# Tuning a minibinder against SsgA

The target is sporulation and cell division protein SsgA.

Target sequence: MPVATSRSTAVTLPEGPFPHVALSAQLRFEASLPYGVCLAFPSRGPQGETLEWYFGRDLLAEGRLASAGDGDVRVEPGPDGRVLVTLNPHDAGRTVVSVPAKAVAAFLNDAFTLVPPGTESEHLDLDAVLAQLFP

Starting binder: SEFLRVFLKYLLMFLDLVRQALETTPPGTGVEAVFTFRGRGVIYEIIYRYNNDDDDDGDFSLSIFEFPAPPSDSFDFAIRVRTFRLN

In silico complex, binder last:
């Protein structure tokens, strides 16, 4: 039985210097992190640096339909079948990522199939996490 | 309380990511993971950094910050994880 799902997709950065250039990104979900989804950028340059953003699965589900989020991550529908994910941490500049709405919808369908809403707590093992961090 | 319950579930996710970082970070690689939780007029920020030096066991730091924020009826979290080569 699968415990994770992912979907590679091409995104753009509409506020960046090359707004029409596609980047490779992944949407990831793991049952062991059941409240969150990940937007991952596996390769960002010749040094092999990586960047992953985790945020609420519910935030992505709500935001694809109507603007949501008032923290470091905001999600809202965009034009031309896009979902806009705004990443705005206080220690760095704002970045808007334009993701195909079809990719978001298909990904969420897969994630909700793995861990249905309302069952998330069944996938957290607090004792196991604490034992590994505090042996 | 609802604040504490929501905070703890997202904190557990962050702690699991930190555990994974400790287990999987190769030598010569640094990791920075930043957890941000917003709710009820406050932002909590937890910053974890780990440098797995080629010559040593590696070192880490953990910093916790609290900032005031405008009141909100909802709770939000975000976790940013980046990896980079050490010199």
């Amino acid at each position: 039985m699968p415990v994770a799902t992912s979907r590679s997709t091409a995104v753009t950065l509409p506020e960046g210097p090359f707004p029409h250039v596609a980047l490779s990104a992944q949407l990831r979900f793991e049952a062991s992190l059941p409240y969150g989804v990940c937007l991952a950028f596996p390769s960002r340059g010749p040094q092999g640096e990586t960047l992953e953003w985790y945020f609420g699965r519910d935030l992505l589900a709500e935001g694809r339909l109507a603007s949501a989020g008032d923290g470091d991550v905001r999600v809202e529908p965009g034009p031309d079948g896009r979902v806009l994910v705004t990443l705005n941490p206080h220690d760095a500049g704002r970045t808007v990522v334009s993701v195909p709405a079809k990719a978001v919808a298909a990904f969420l369908n897969d994630a909700f199939t793995l861990v249905p809403p309302g069952t998330e707590s069944e996938h957290l093992d607090l004792d196991a996490v604490l034992a590994q961090l505090f042996p | 309380s609802e604040f504490l319950r929501v905070f703890l579930k997202y904190l557990l996710m962050f702690l699991d990511l930190v555990r994974q970082a400790l287990e999987t970070t190769p030598p010569g690689t640094g990791v920075e993971a930043v957890f941000t939780f917003r709710g009820r007029g406050v932002i909590y920020e937890i910053i974890y950094r780990y440098n797995n030096d080629d010559d040593d066991d590696g070192d880490f730091s953990l910093s916790i910050f609290e900032f005031p924020a405008p009141p909100s009826d909802s709770f939000d979290f975000a976790i940013r994880v980046r990896t980079f080569r050490l010199n």

Every structure and binding outcome here is computed, not measured.

## Around the target's Gly71 and Tyr35

Q: Compared with the starting design, does changing binder arginine 38 to threonine improve binding?

A: No, predicted binding is on a par. Arg38, in the first strand, rests against target Gly71, while threonine only grazes Gly71 and Asp70. The template, meaning the best design so far, remains the starting sequence.

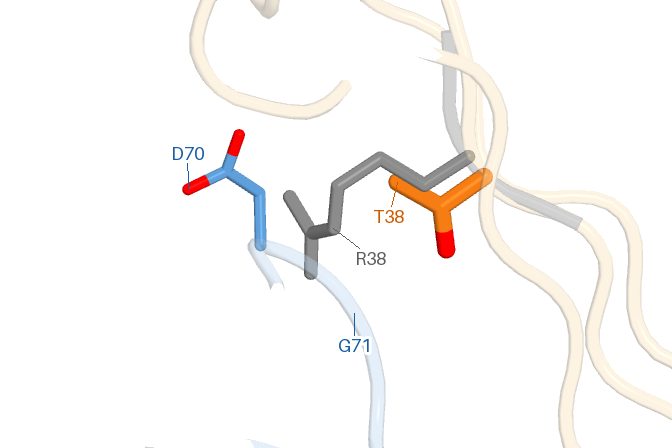
Arginine 38 to threonine, with the old side chain gray, the new one orange, and target Asp70 and Gly71 blue. The close-ups each come from a single predicted structure, whose polar contacts are dashed; a bond that most other predictions lack is treated as absent in the text.

Q: Is lysine 9 to glutamate, in the binder's first helix, a favorable mutation?

A: Yes, it is predicted to be highly favorable. Lysine simply lies against target Tyr35. Glutamate keeps that contact, adds a hydrogen bond to the tyrosine and reaches target Leu124 and Leu126. Binder Leu8, Met13 and Phe77 also gain contacts. A carboxylate is a good partner for a tyrosine hydroxyl, which may help seat the helix. This variant becomes the template.

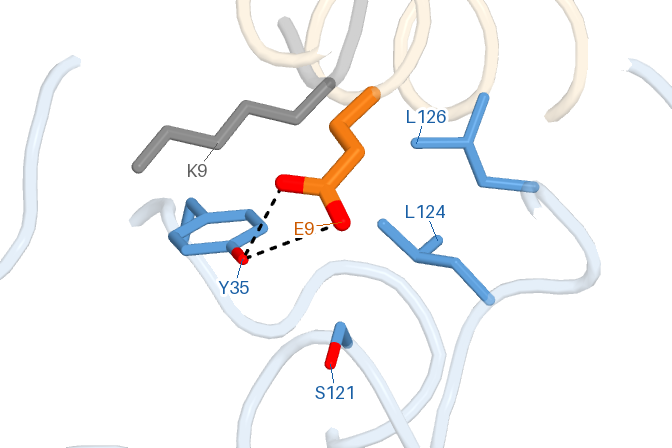
Lysine 9 to glutamate beside target Tyr35, Leu124 and Leu126.

## The paired strands and their neighbors

Q: Does threonine 83 to arginine, in the binder's fourth strand, hurt binding?

A: No, modelled binding is essentially unchanged. Threonine's side-chain hydrogen bonds to target Thr50 disappear, as does binder Arg82's contact with target Leu51, but the backbone hydrogen bond to Thr50 survives. The template keeps threonine.

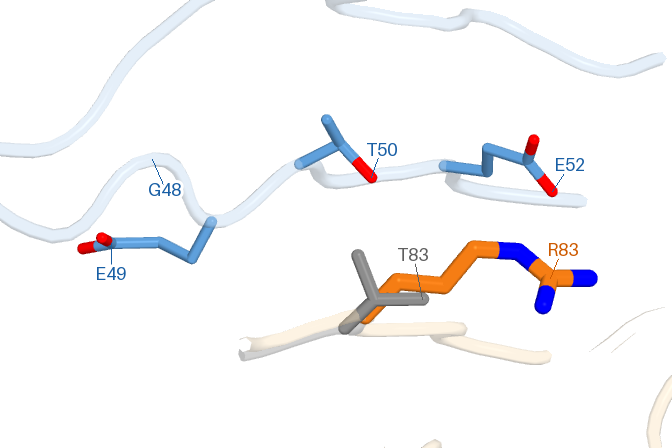
Threonine 83 to arginine near target Glu49, Thr50 and Glu52.

Q: Do methionine 13 to tryptophan, isoleucine 79 to methionine and valine 81 to lysine give the binder better affinity than the template?

A: No, predicted affinity is far poorer. On the helix, Trp13 keeps target Leu33 but trades Pro34 and Tyr35 for Tyr54. Both fourth-strand positions keep their backbone pairing, and Met79 still touches target Tyr54, but Lys81 loses valine's contact with that ring. Disturbed hydrophobic packing is a plausible cause, though no single mutation can be blamed.

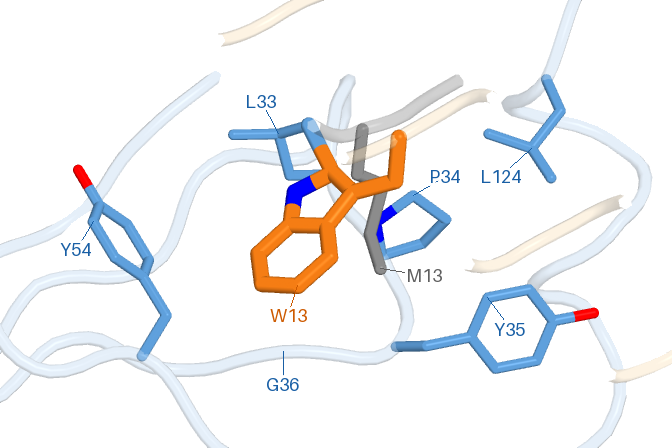
Methionine 13 to tryptophan among target Leu33, Pro34, Tyr35 and Tyr54.

Q: Is binding worse or better on changing binder threonine 83 to valine?

A: Worse, the prediction says. Valine keeps only the backbone bond to target Thr50, and the links from binder Glu45 and Arg80 to target His90 and Asp91 vanish. Arginine gives up the same Thr50 bonds harmlessly, so their loss is not a sufficient explanation. The site may simply prefer a polar side chain.

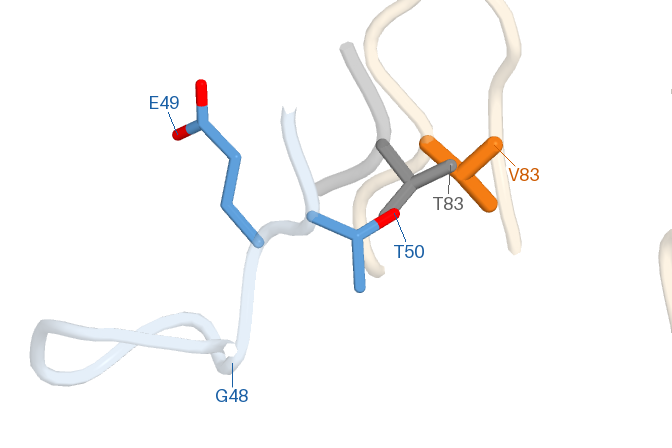
Threonine 83 to valine near target Gly48, Glu49 and Thr50.

Q: Does phenylalanine 77 to tryptophan weaken or strengthen the binder's grip?

A: It greatly weakens the predicted grip. Phe77, in the fourth strand, fits against target Tyr35, Phe55 and Gly56. Tryptophan exchanges Tyr35 for Gly36 and Tyr54, while binder Met13 loses target Pro34. The larger ring may unsettle the fit around this target loop.

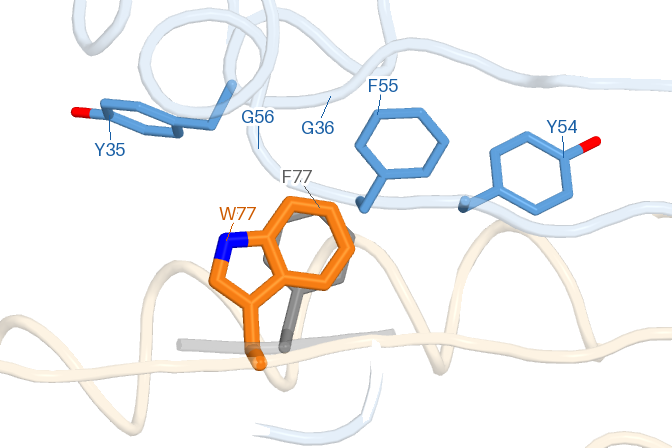
Phenylalanine 77 to tryptophan among target Tyr35, Tyr54, Phe55 and Gly56.

Q: Against the template, does a variant with leucine 4 to arginine, methionine 13 to threonine and alanine 78 to leucine bind better?

A: No, computed binding declines sharply. Binder position 4 makes no lasting contact either way. Thr13 holds target Leu33 but loses Pro34 and Tyr35. Leu78 reaches beyond target Trp53 to Asp72, Val73 and Pro89, while binder Thr36 loses its hydrogen bond to Asp72. Lost helix packing or crowding by leucine could each be responsible.

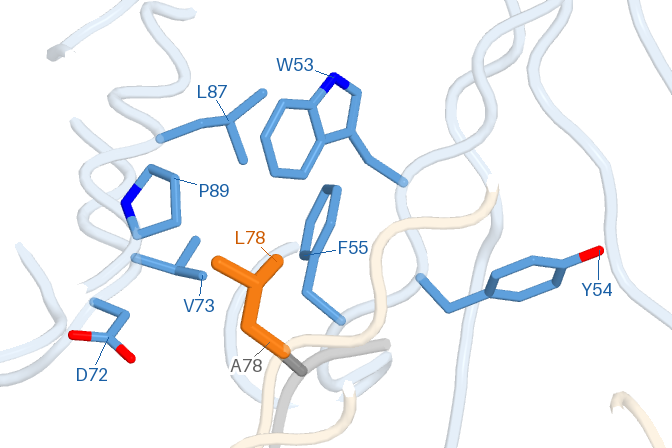
Alanine 78 to leucine near target Trp53, Asp72, Val73 and Pro89.

## The target's acidic residues

Q: Is it favorable to change binder glutamine 20, glutamate 45 and serine 74 all to arginine?

A: Yes, the prediction is favorable. On the helix, Gln20 only brushes target Glu30, whereas Arg20 forms a salt bridge with it and a hydrogen bond to Ser32. In the second strand, position 45 swaps a hydrogen bond to target His90 for a salt bridge with Asp72. Loop position 74, previously unengaged, pairs with target Glu62.

Binder Arg80 loses its bridge to target Asp91, but better charge matching probably outweighs that. The credit belongs to the set, and all three arginines join Glu9 in the template.

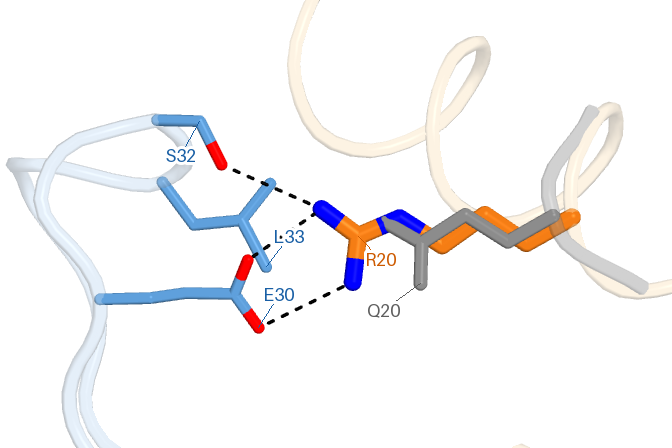
Glutamine 20 to arginine beside target Glu30, Ser32 and Leu33.

Q: Do the binder mutations leucine 12 to alanine, arginine 40 to glutamate and aspartate 76 to glutamate hurt binding?

A: No, predicted binding is essentially unchanged, and the template stands. Ala12 keeps target Val129 but loses Leu126, and loop position 40 stays unengaged. Where Asp76 merely skims the target, Glu76 hydrogen bonds to the backbone of Asp70 and Gly71. It also nears Asp70's negative charge, so gains and costs may cancel.

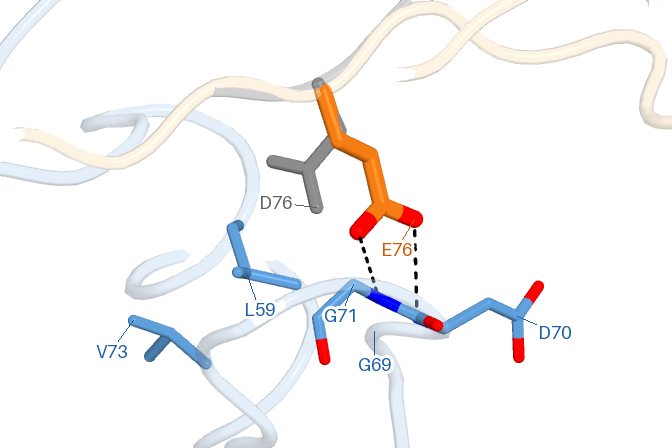
Aspartate 76 to glutamate near target Gly69, Asp70 and Gly71.

## The target's tyrosines and surrounding loops

Q: Does isoleucine 79 to tyrosine give the binder better affinity than the template?

A: No, expected affinity is much poorer. Both residues pair with the backbone of target Tyr54 and lie against it. The losses appear on the binder's helix, where Glu9, Met13 and Leu17 give up packing against target Tyr35, Pro34 and Leu33, respectively. The bulky ring may nudge the helix out of place.

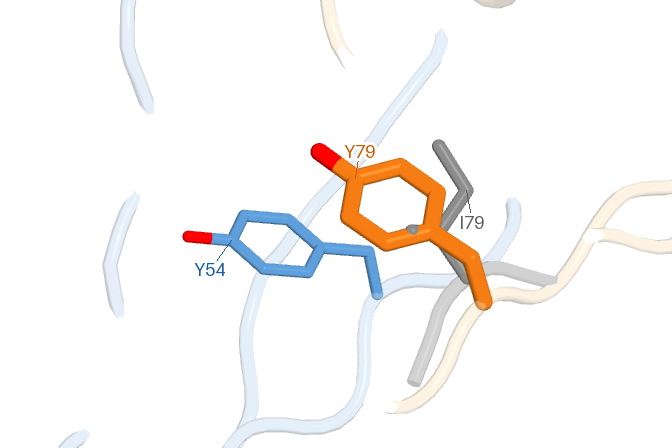
Isoleucine 79 to tyrosine beside target Tyr54.

Q: Is binding worse or better with arginine 38 to alanine, phenylalanine 77 to valine and arginine 85 to valine in the binder?

A: Far worse, as modelled. Ala38 loses arginine's hydrogen bond to the backbone of target Asp70, and Val85 scarcely reaches target Gln47. Val77 retains only target Phe55, and binder Met13 slips off target Pro34 and Tyr35. The missing ring is a reasonable suspect, but this variant does not isolate it.

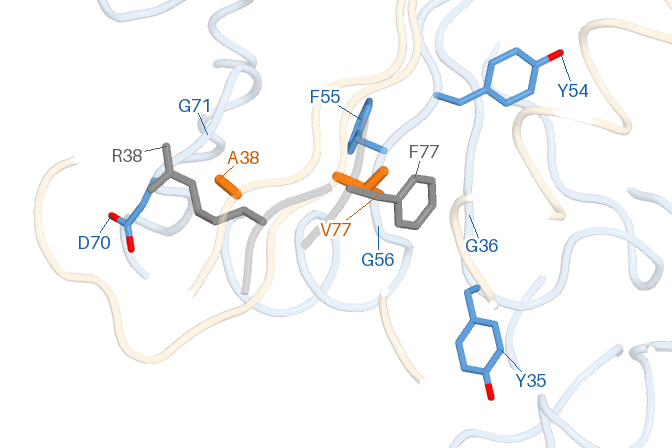
Phenylalanine 77 to valine and arginine 38 to alanine, with target Tyr35, Phe55, Asp70 and Gly71.

Q: Do arginine 5 to glycine, tyrosine 10 to methionine and aspartate 76 to leucine weaken or strengthen the binder's grip?

A: They weaken the computed grip. Gly5 loses arginine's contact with target Leu126, Met10 takes over tyrosine's contact with target Tyr35, and Leu76 settles against target Asp70. Binder Met13 also loses target Pro34. Glycine may loosen the helix, and leucine may be a poor neighbor for a carboxylate.

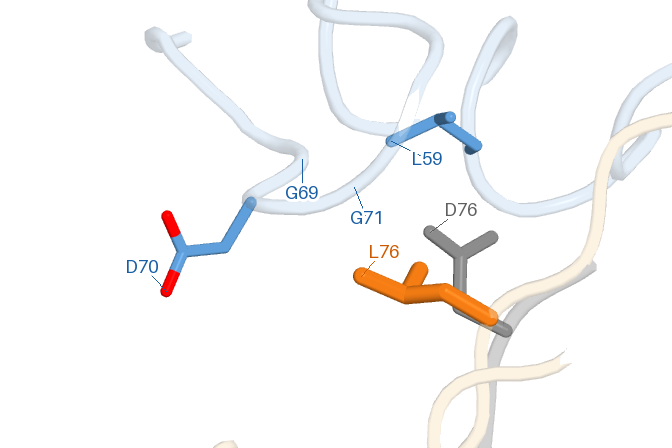
Aspartate 76 to leucine near target Leu59, Asp70 and Gly71.

Q: Does a variant with arginine 5 to lysine, valine 6 to threonine and arginine 74 to serine improve on the template?

A: No, predicted binding is on a par, so the template stays. Lys5 trades packing against target Leu126 for a hydrogen bond to Ser121, which binder Glu9 now also reaches. Position 6 remains unengaged. Ser74 gives up the bridge to target Glu62, suggesting that it is dispensable or offset by the new bonds.

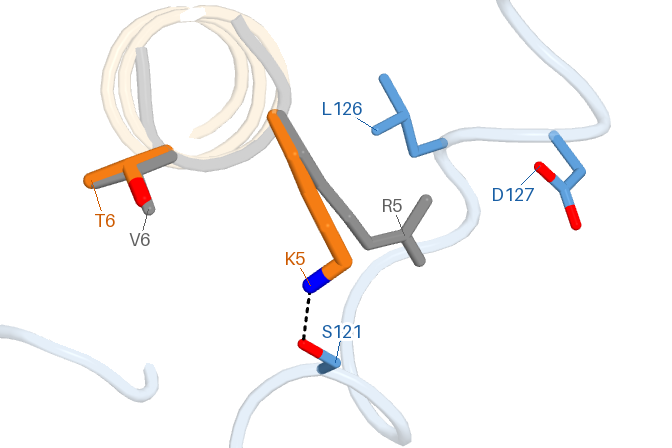
Arginine 5 to lysine and valine 6 to threonine, with target Ser121, Leu126 and Asp127.

Q: Are arginine 20 to histidine, threonine 36 to tyrosine and isoleucine 79 to asparagine favorable changes to the binder?

A: No, they are predicted to be very unfavorable. In the template, Arg20 engages target Glu30 and Ser32, Thr36 engages Asp72, and Ile79 engages Tyr54. The variant cannot be placed reliably on the target, so there are no new contacts to explain the result.

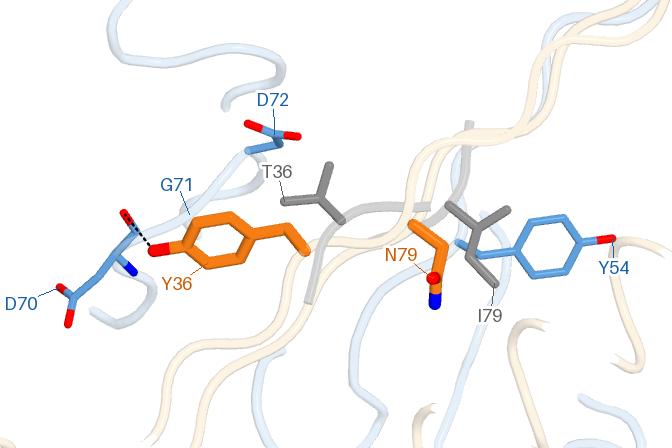
Isoleucine 79 to asparagine and threonine 36 to tyrosine, with target Tyr54 and Asp72.

Q: Do the binder mutations arginine 5 to alanine, leucine 17 to tyrosine and arginine 38 to tyrosine hurt binding?

A: Yes, they hurt modelled binding badly. Ala5 lets go of target Leu126, and Tyr38 shifts from target Asp70 to Gly71 and Asp72, hydrogen bonding to the latter. Tyr17 keeps target Tyr54 but loses Leu33, while binder Met13 and Arg20 lose target Pro34 and Ser32. Extra bulk at position 17 may displace the helix, though the other mutations could contribute.

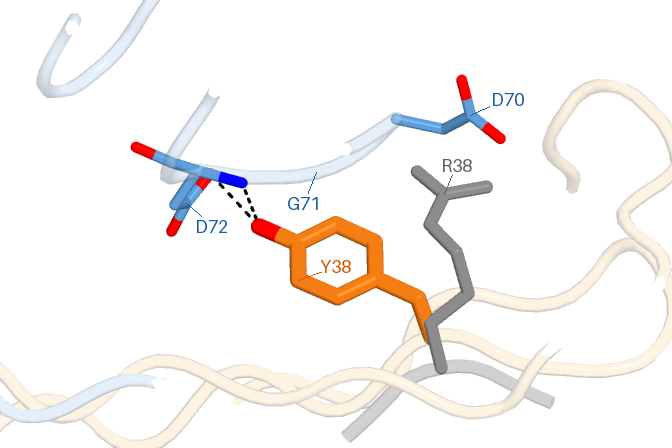
Arginine 38 to tyrosine beside target Asp70, Gly71 and Asp72.

## Around the target's Thr50 and Leu126

Q: With the added arginines in place, does threonine 83 to arginine give the binder better affinity than the template?

A: No, predicted affinity is about equal. Again the side-chain bonds to target Thr50 go while the backbone bond holds. The template keeps threonine.

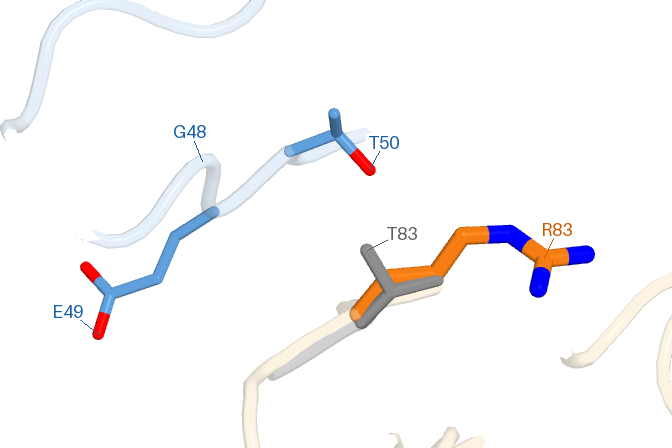
Threonine 83 to arginine near target Gly48, Glu49 and Thr50.

Q: Is binding worse or better with the binder's leucine 12 to alanine mutation alone?

A: Neither, as computed binding hardly moves. Leucine rests on target Leu126 and Val129, whereas alanine only brushes Leu124 and Val129. Binder Asp16 gains a contact with target Leu33. Leucine's packing appears nonessential, but the mutation is not carried forward.

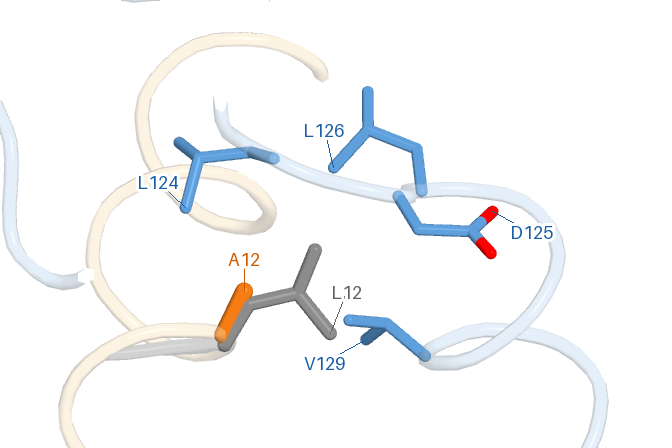
Leucine 12 to alanine near target Leu124, Leu126 and Val129.

## The whole interface

The best design combines lysine 9 to glutamate with arginines at positions 20, 45 and 74, and is predicted to bind far better than the start.

Final binder: SEFLRVFLEYLLMFLDLVRRALETTPPGTGVEAVFTFRGRGVIYRIIYRYNNDDDDDGDFSLSIFEFPAPPSDRFDFAIRVRTFRLN

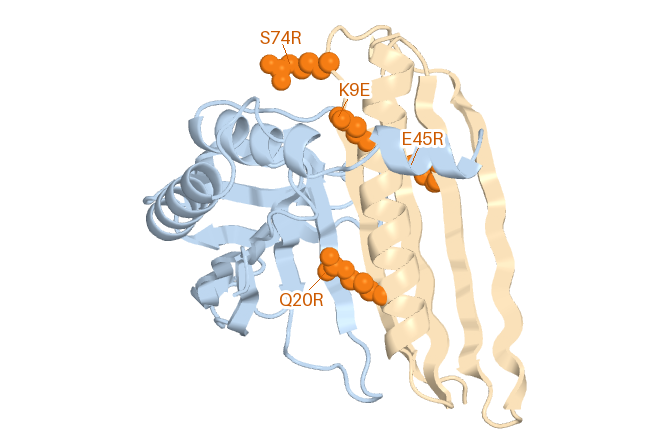
The final complex, with the target pale blue, the binder pale orange and side chains that differ from the start as orange spheres.

The predictions favor a binder whose fourth strand pairs with target Thr50, Glu52 and Tyr54 while its helix covers target Leu33, Pro34 and Tyr35. Glutamate at binder position 9, hydrogen bonding to Tyr35, is the clearest single gain.

They also favor closely fitted hydrophobic side chains: phenylalanine at binder position 77 and isoleucine at 79, with less direct evidence for Met13, Leu17, Ala78 and Val81. Around these, arginines facing target Glu30, Asp72 and Glu62 help as a group, although Arg74 appears replaceable. Binder position 12 tolerates alanine, and position 83 accepts threonine or arginine.

The predictions argue against tryptophan at binder position 77, tyrosine at 79 and valine at 83. More broadly, they disfavor changes that draw the helix off the target's Leu33 to Tyr35 loop, even when new contacts form elsewhere.